A leucine on a loop of the target, flanked by charged and polar residues, lies at the center of this site. The target is a DinB-like domain-containing protein from the Parcubacteria group, possibly just one domain of it, and the binder is a 76-residue helical minibinder. All structures and outcomes here are computed, and no experiment supports them.

Target sequence: MDNDKQIRKYLLWILDGGDAHMNFDSILKDFPMNQINVVFPGSTYSFWGALEHVRRTQEDIIDFIENPKYKERKWPEDYWPRKEILASASDWNKTIKKYKQDLEILKKIITNPQTNLYEKIPHGSGQTVFREILLIVDHTSYQLGELATMRRVFGHWDITHE

Starting binder: GEEEFDKILKEIVYLIEERLPKVLPEGSPDGKEVKRFVDAFLEQVKNEEDPEEKLDRAKAFLNYLENVIEQAEKQQ

In silico complex, binder last:
């Protein structure tokens, strides 16, 4: 297998997750719906706030990859829901659905043999598609770790769960 | 439906008008924060046309108010 095919295989593998830590689906399984708006100790965001932040960050990076007319989002307003917005059950489910739909778009970018992972994105400042995918992996893994930890803190799982 | 939404909205109003002032001064930092949550809730409901979504938002806000009042009562 040439290097390009091997790299694409590992990008798909790492996007699925689950080998080194719980993945997206495992962390969200059986989530107690009365807890979606609970704010993390020492922070300003809730479970939904953190989850929506993961979704928005992935969406932003995919937009940068695909859209020659990409416009830089404004931090923090475009990356986080407002603190005062309490999620409905519908908001929670829409966040999950949109995240998964965008993940499939990202996987299609990776599996398309015409995608040059290593060429600079023309409308960027030197970034490659490969670099942007690594950024998604890095950010999502960090945020999933926090979500899992907070589920344990609030007693959603017993301490031996994992 | 709309009947359940109206019942929850009445409970929200009761908590805001009768319960909240007894435990949280309106001008305090925490009182001002709750006011911002109230304003956000009213804006969301005003702009929402789907009855089920309005109900879900009202349920989420009622839960928020109950938690705020419960925590404030523990501080007394």
């Amino acid at each position: 297998m040439d290097n390009d095919k091997q790299i694409r295989k590992y990008l798909l593998w790492i996007l699925d997750g689950g080998d080194a830590h719980m993945n997206f689906d495992s962390i969200l399984k059986d989530f107690p719906m009365n807890q979606i708006n609970v704010v993390f100790p020492g922070s300003t965001y809730s479970f939904w706030g953190a989850l929506e932040h993961v979704r928005r960050t992935q969406e932003d990076i995919i937009d940068f990859i695909e859209n020659p007319k990409y416009k830089e989002r404004k931090w923090p307003e475009d990356y986080w829901p407002r603190k005062e917005i309490l999620a409905s059950a519908s908001d929670w489910n829409k966040t999950i659905k949109k995240y998964k739909q965008d993940l499939e778009i990202l996987k299609k970018i990776i599996t398309n043999p015409q995608t040059n992972l290593y060429e600079k994105i023309p409308h960027g400042s030197g970034q490659t598609v490969f670099r942007e995918i690594l950024l998604i992996v890095d950010h999502t893994s960090y945020q999933l770790g926090e979500l899992a930890t907070m589920r344990r803190v609030f007693g959603h799982w017993d301490i031996t769960h994992e | 439906g709309e009947e359940e939404f109206d019942k929850i909205l009445k409970e929200i109003v009761y908590l805001i008008e009768e319960r909240l002032p007894k435990v949280l001064p309106e001008g305090s930092p925490d009182g001002k924060e709750v006011k911002r949550f109230v304003d956000a809730f009213l804006e969301q409901v005003k702009n929402e046309e789907d009855p089920e979504e309005k109900l879900d938002r009202a349920k989420a806000f009622l839960n928020y108010l109950e938690n705020v009042i419960e925590q404030a009562e523990k501080q007394q």

That leucine is target Leu86. Binder helix 2 faces target Lys83 through Leu86, and helix 3 faces Leu86 through Asp91. Every swap is in the binder, and each mutant is made from and compared with the parent sequence, the best design so far.

## F37I and Q44R

Binder Phe37 rests against target Lys83, Glu84 and Leu86, and Gln44 against target Ile85. The mutant comes out behind in the prediction and is dropped. Arg44 still meets Ile85, but Ile37 no longer reaches Lys83. The salt bridges from binder Glu33 to Lys83 and binder Arg36 to Glu84 also disappear, which may explain the setback.

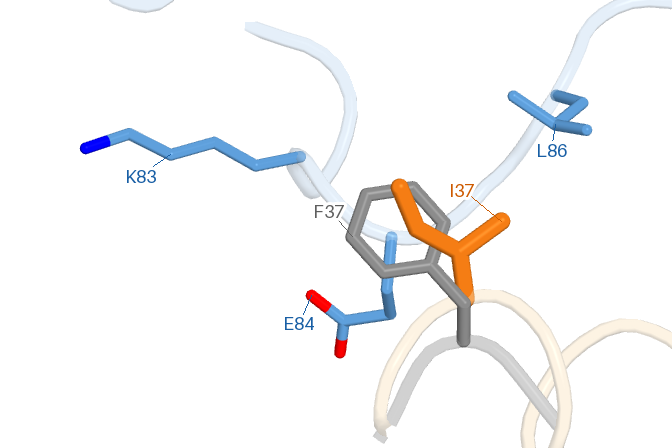
F37I beside target Lys83, Glu84 and Leu86, with the old side chain gray, the new one orange and target residues blue. In every panel, a dashed line is a polar contact in that particular model; the text follows the consensus of the predictions, so the two can differ.

## F37I and L42E

The same swap of Phe37 comes with one at binder Leu42, which has no lasting target contact. The prediction is about level, and the parent sequence stays. Ile37 touches target Glu84 and Leu86, and both salt bridges survive, suggesting that an aromatic ring is not essential here.

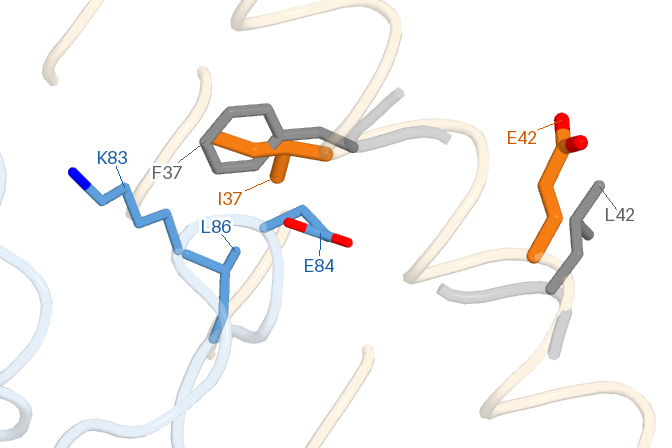
F37I and L42E, with target Lys83, Glu84 and Leu86.

## A40G, E43K and D56F

Binder Ala40 touches target Glu84, while Glu43 grazes target Arg82 and Asp56 grazes target Ser88 through Ser90. By the model, this mutant is less likely to bind, and it is set aside. Phe56 reaches target Met33, Ile36, Ser88 and Ala89, but Gly40 and Lys43 lose contact. Glycine may also loosen helix 2, though no swap is isolated.

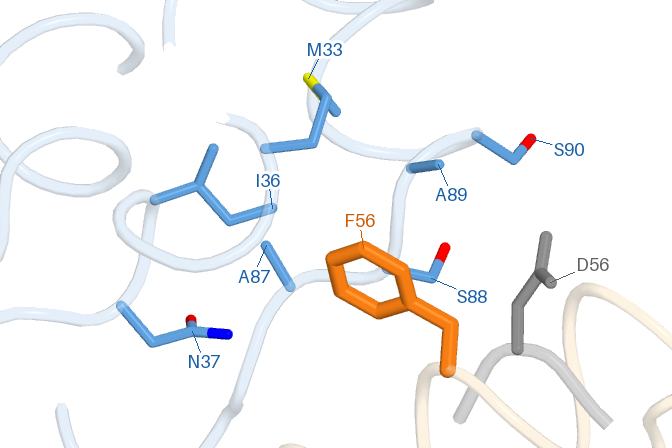
D56F among target Met33, Ile36, Asn37 and Ala87 through Ser90.

## G31A and L55A

Neither Gly31 in binder helix 2 nor Leu55 in helix 3 keeps contact with the target. The pair is predicted to boost binding and enters the parent sequence. The alanines make no steady contact either, and binder Arg57 loses its hydrogen bond to the target Leu86 backbone, so contacts do not explain the gain. Replacing glycine may steady the helix.

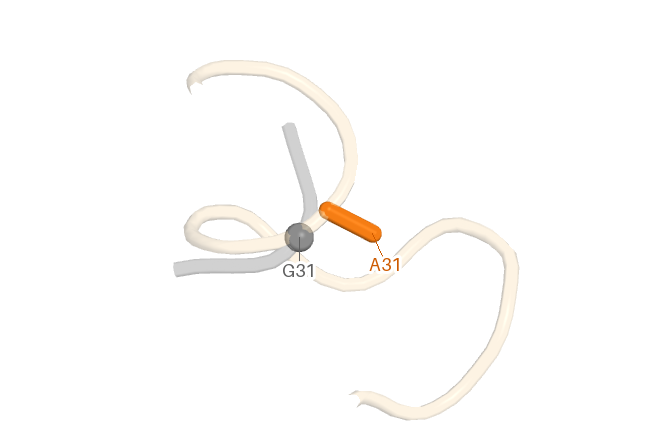
G31A, with no target residue near enough to draw.

## F61H and N63D

In helix 3, binder Phe61 lies against target Leu86, and Asn63 brushes target Asn34. The result is inferior by the score, so neither swap is kept. His61 only skims Leu86, and Asp63 loses Asn34. A polar ring probably makes a poorer partner for leucine, although the added charge could contribute.

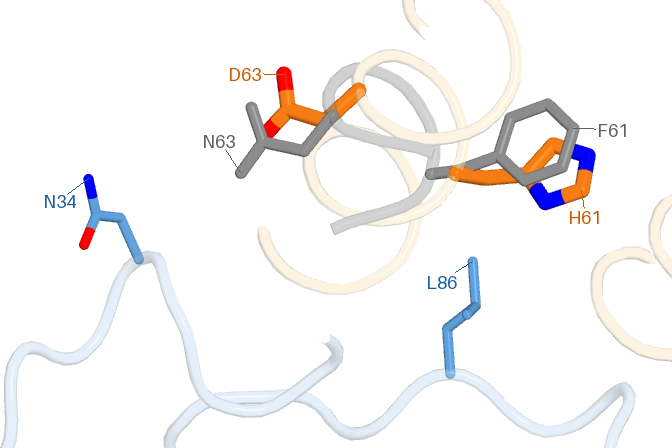
F61H and N63D, with target Asn34 and Leu86.

## F37Y and Q44F

Binder Phe37 spans target Lys83, Glu84 and Leu86, while Gln44 now only grazes target Ile85 and Leu86. This mutant comes out far behind in the prediction and is discarded. Tyr37 keeps the same partners, Phe44 finds none, and binder Glu53 loses its hydrogen bond to target Ser88. An uncovered hydrophobic ring at 44 is one plausible cost.

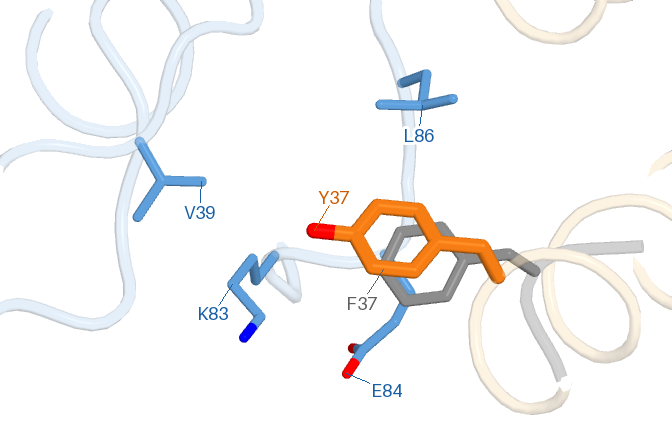
F37Y with target Val39, Lys83, Glu84 and Leu86.

## E53L and D56I

Binder Glu53 hydrogen-bonds to target Ser88 and sits near the like-charged target Asp91, while Asp56 lightly touches target Ser88 and Ala89. The model finds this mutant far less likely to bind, and the parent sequence stands. The binder cannot be placed reliably, so new contacts are unknown. This polar end of the site may disfavor hydrophobic replacements.

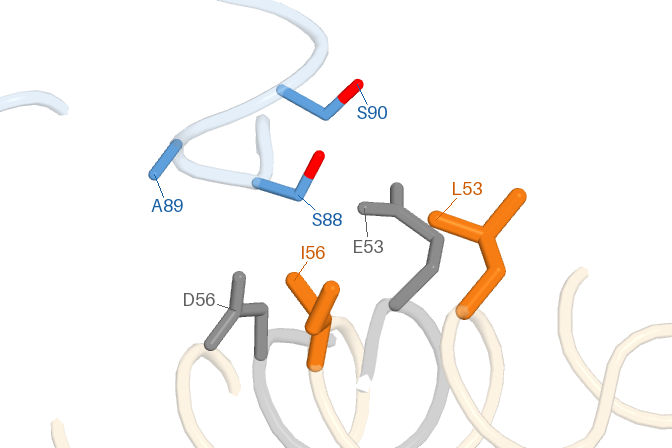
E53L and D56I, with target Ser88, Ala89 and Ser90.

## F37Y and Y64F

Binder Phe37 and Tyr64 both contact target Leu86, with Phe37 also meeting target Lys83 and Glu84. Predicted binding hardly changes, and neither swap is adopted. Both new rings keep the old contacts, suggesting that the hydroxyls matter little. This casts suspicion on Q44F in the earlier pairing with F37Y.

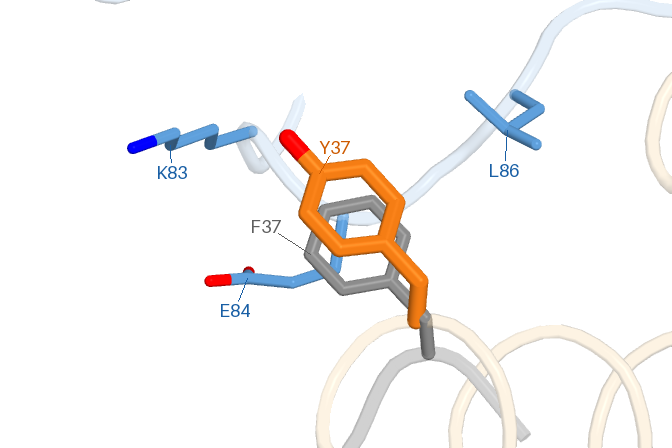
F37Y against target Lys83, Glu84 and Leu86.

## F61L

Binder Phe61, a partner of target Leu86, changes alone. The mutant is superior by the score and becomes the parent sequence. Leu61 holds the contact, and binder Arg57 regains its hydrogen bond to the Leu86 backbone. Binder Asp56 now settles against target Ser88 and hydrogen-bonds to the backbone of target Ala89. A smaller side chain that, unlike histidine, stays hydrophobic may let helix 3 sit closer.

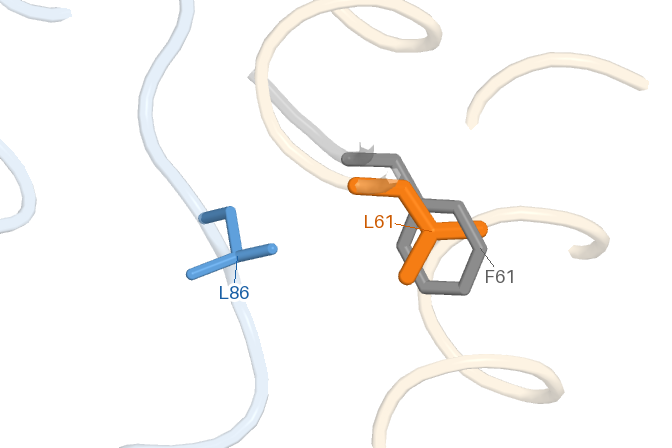
F61L beside target Leu86.

## E33L, Q44R and N63D

Binder Glu33 forms a salt bridge with target Lys83, Gln44 skims target Ile85 and Leu86, and Asn63 skims target Asn34. Together the swaps are predicted to diminish binding greatly, and they are not kept. Leu33 loses Lys83, Arg44 grazes Ile85, and Asp63 presses against Asn34. The binder shifts, with its Asn67 engaging target Asn34, Gln35 and Val38 while its Glu53 releases target Ser88. The new position may cost more than it gains.

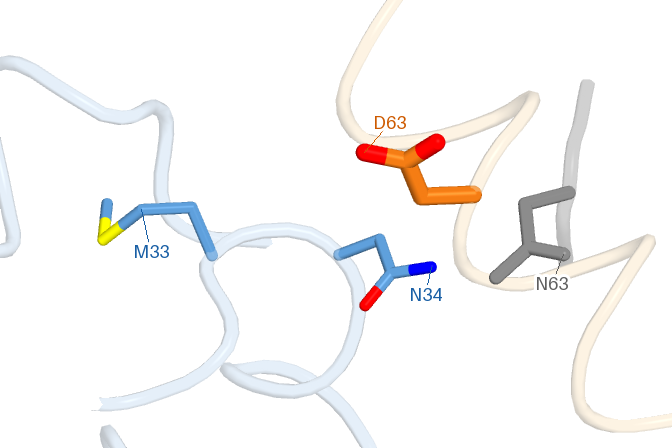
N63D with target Met33 and Asn34.

## R57N

Binder Arg57 hydrogen-bonds to the target Leu86 backbone, lies along target Ser88 and forms a salt bridge with target Asp91. The mutant falls far behind in the prediction, so arginine stays. Asn57 makes none of these contacts, and binder Glu53 and Asp56 lose Ser88 too. Asparagine lacks the charge and is probably too short to anchor this polar network.

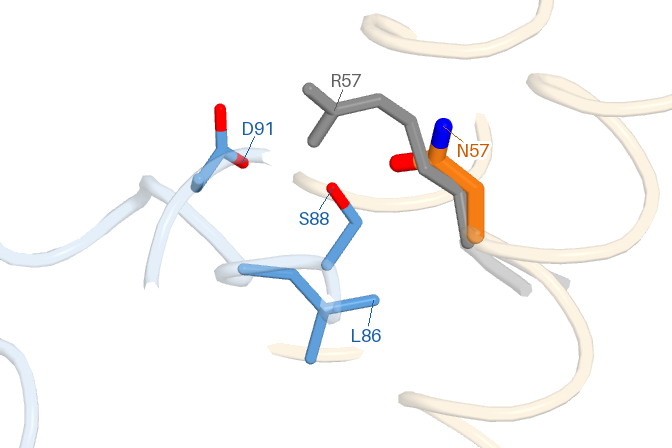
R57N with target Leu86, Ser88 and Asp91.

## A40V

Binder Ala40 sits against target Glu84. By the score this mutant roughly ties, leaving the parent sequence unchanged. Val40 adds target Ile85, but binder Arg36 loses its packing with Glu84, and binder Ala60 loses target Leu86. Gains and losses may cancel.

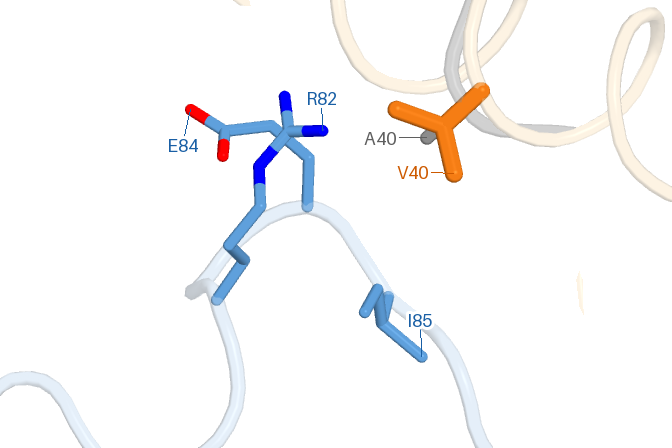
A40V with target Arg82, Glu84 and Ile85.

## D56V

Binder Asp56 touches target Ser88 and hydrogen-bonds to the target Ala89 backbone. With valine, the design is much less likely to bind, by the model, and is dropped. No dependable bound arrangement emerges. Aspartate may cap the target helix that starts at Ala89, which valine cannot do, nor could the phenylalanine and isoleucine tried earlier.

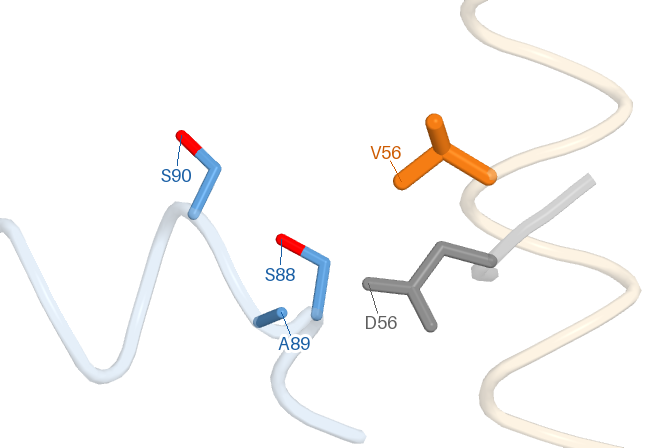
D56V with target Ser88, Ala89 and Ser90.

## R36I, E53A and A60P

Binder Arg36 packs and pairs its charge with target Glu84, Glu53 hydrogen-bonds to target Ser88, and Ala60 touches target Leu86. Far inferior by the score, this mutant is rejected. Ile36 only brushes Glu84, Ala53 loses contact, and Pro60 meets target Leu86, Ala87 and Ser88. Binder Glu33 and Phe37 also let go of target Lys83. Lost polar bonds and a proline within helix 3 could both contribute.

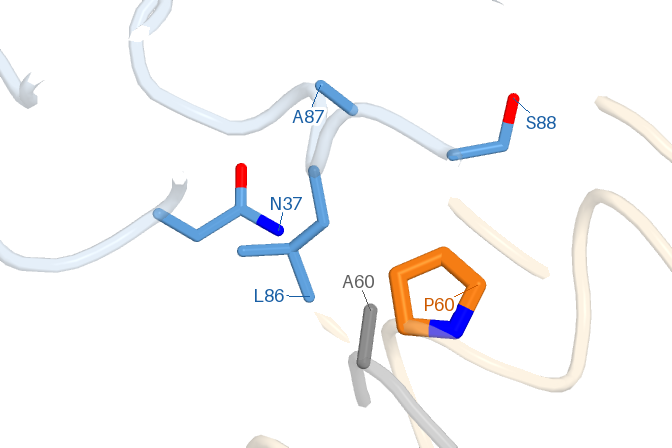
A60P with target Asn37, Leu86, Ala87 and Ser88.

## E53A, R57K and Y64F

Binder Glu53 bonds to target Ser88, Arg57 engages target Leu86, Ser88 and Asp91, and Tyr64 leans on Leu86. The swaps are predicted to diminish binding sharply, and none is retained. Lys57 preserves the backbone bond and salt bridge, and Phe64 keeps Leu86. However, binder positions 53, 56 and 57 all lose Ser88, and Asp56 loses target Ala89. That unraveling is the likely cost, though it cannot be assigned to one swap.

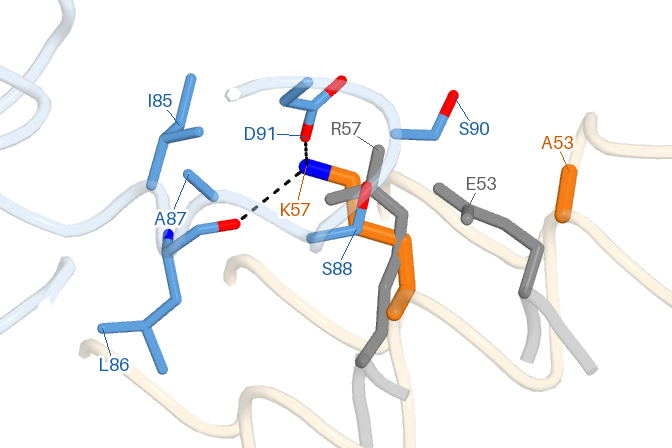
R57K and E53A, with target Ile85 through Ser88, Ser90 and Asp91.

## Q44R

Binder Gln44 makes glancing contact with target Ile85 and Leu86. The mutant comes out about even in the prediction and is not carried forward. Arg44 forms a salt bridge with target Asp91, which may add little because binder Arg57 already pairs with that charge.

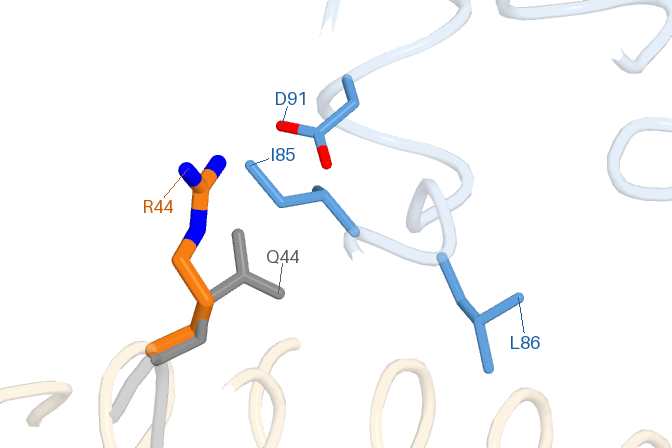
Q44R with target Ile85, Leu86 and Asp91.

## E33L, F37I and A40V

Along binder helix 2, Glu33 pairs with target Lys83, Phe37 covers target Lys83, Glu84 and Leu86, and Ala40 meets Glu84. The mutant comes out ahead in the prediction, and all three swaps are kept. Leu33 lies against Lys83, Ile37 against Glu84 and Leu86, and Val40 against Glu84. Binder Asn63 closes on target Asn34, while Asp56 loses target Ser88 and Ala89, and Ala60 loses Leu86. Each swap appeared earlier without a gain, so they may work jointly, forming an aliphatic surface for the carbon stems of the target's charged side chains.

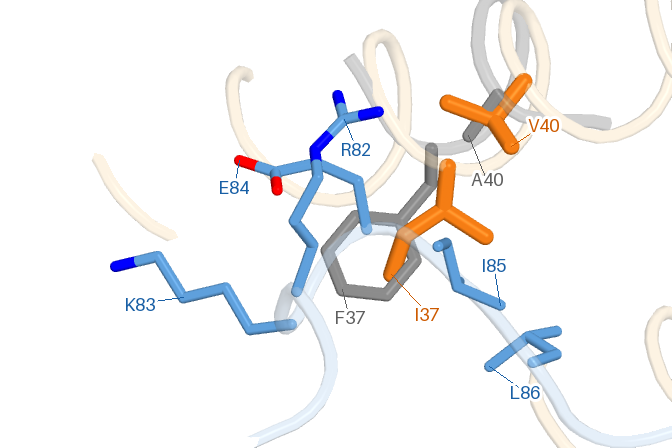
F37I and A40V, with target Arg82 through Leu86.

## What the predictions favor

The best design carries G31A, E33L, F37I, A40V, L55A and F61L. It is far more likely to bind than the start, by the model, and its interface is predicted with confidence.

Final binder: GEEEFDKILKEIVYLIEERLPKVLPEGSPDAKLVKRIVDVFLEQVKNEEDPEEKADRAKALLNYLENVIEQAEKQQ

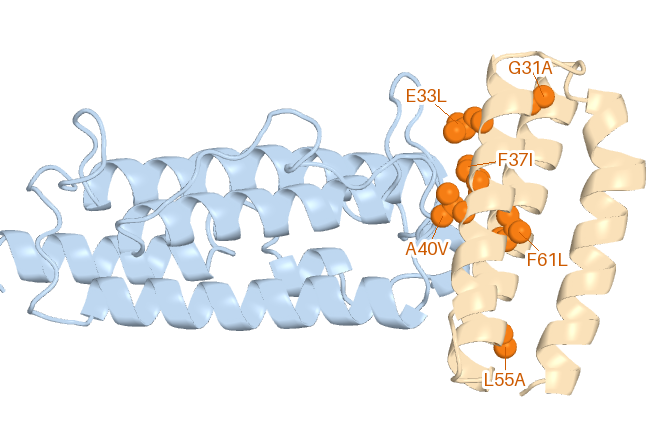
The whole final complex, with the target pale blue, the binder pale orange and side chains that differ from the start as orange spheres.

The predictions favor hydrophobic cover for target Leu86 from binder positions 37, 61 and 64. Leucine does best among the residues tried at 61, while 37 appears to accept isoleucine or an aromatic ring, and 64 tyrosine or phenylalanine. Against target Lys83 and Glu84, they favor Leu33, Ile37 and Val40 as a set, with Arg36 supplying a salt bridge. Binder Asn63 and Asn67 add contacts with target Asn34 and Val38.

Toward target Ser88 through Asp91, they favor charged binder residues: Arg57, Asp56 and probably Glu53, although Asp56 no longer makes its earlier contacts in the final model. The clearest swaps to avoid are R57N and D56V. Evidence from combined swaps also argues against glycine at 40, phenylalanine at 44, nonpolar residues at 53 or 56, proline at 60 and histidine at 61.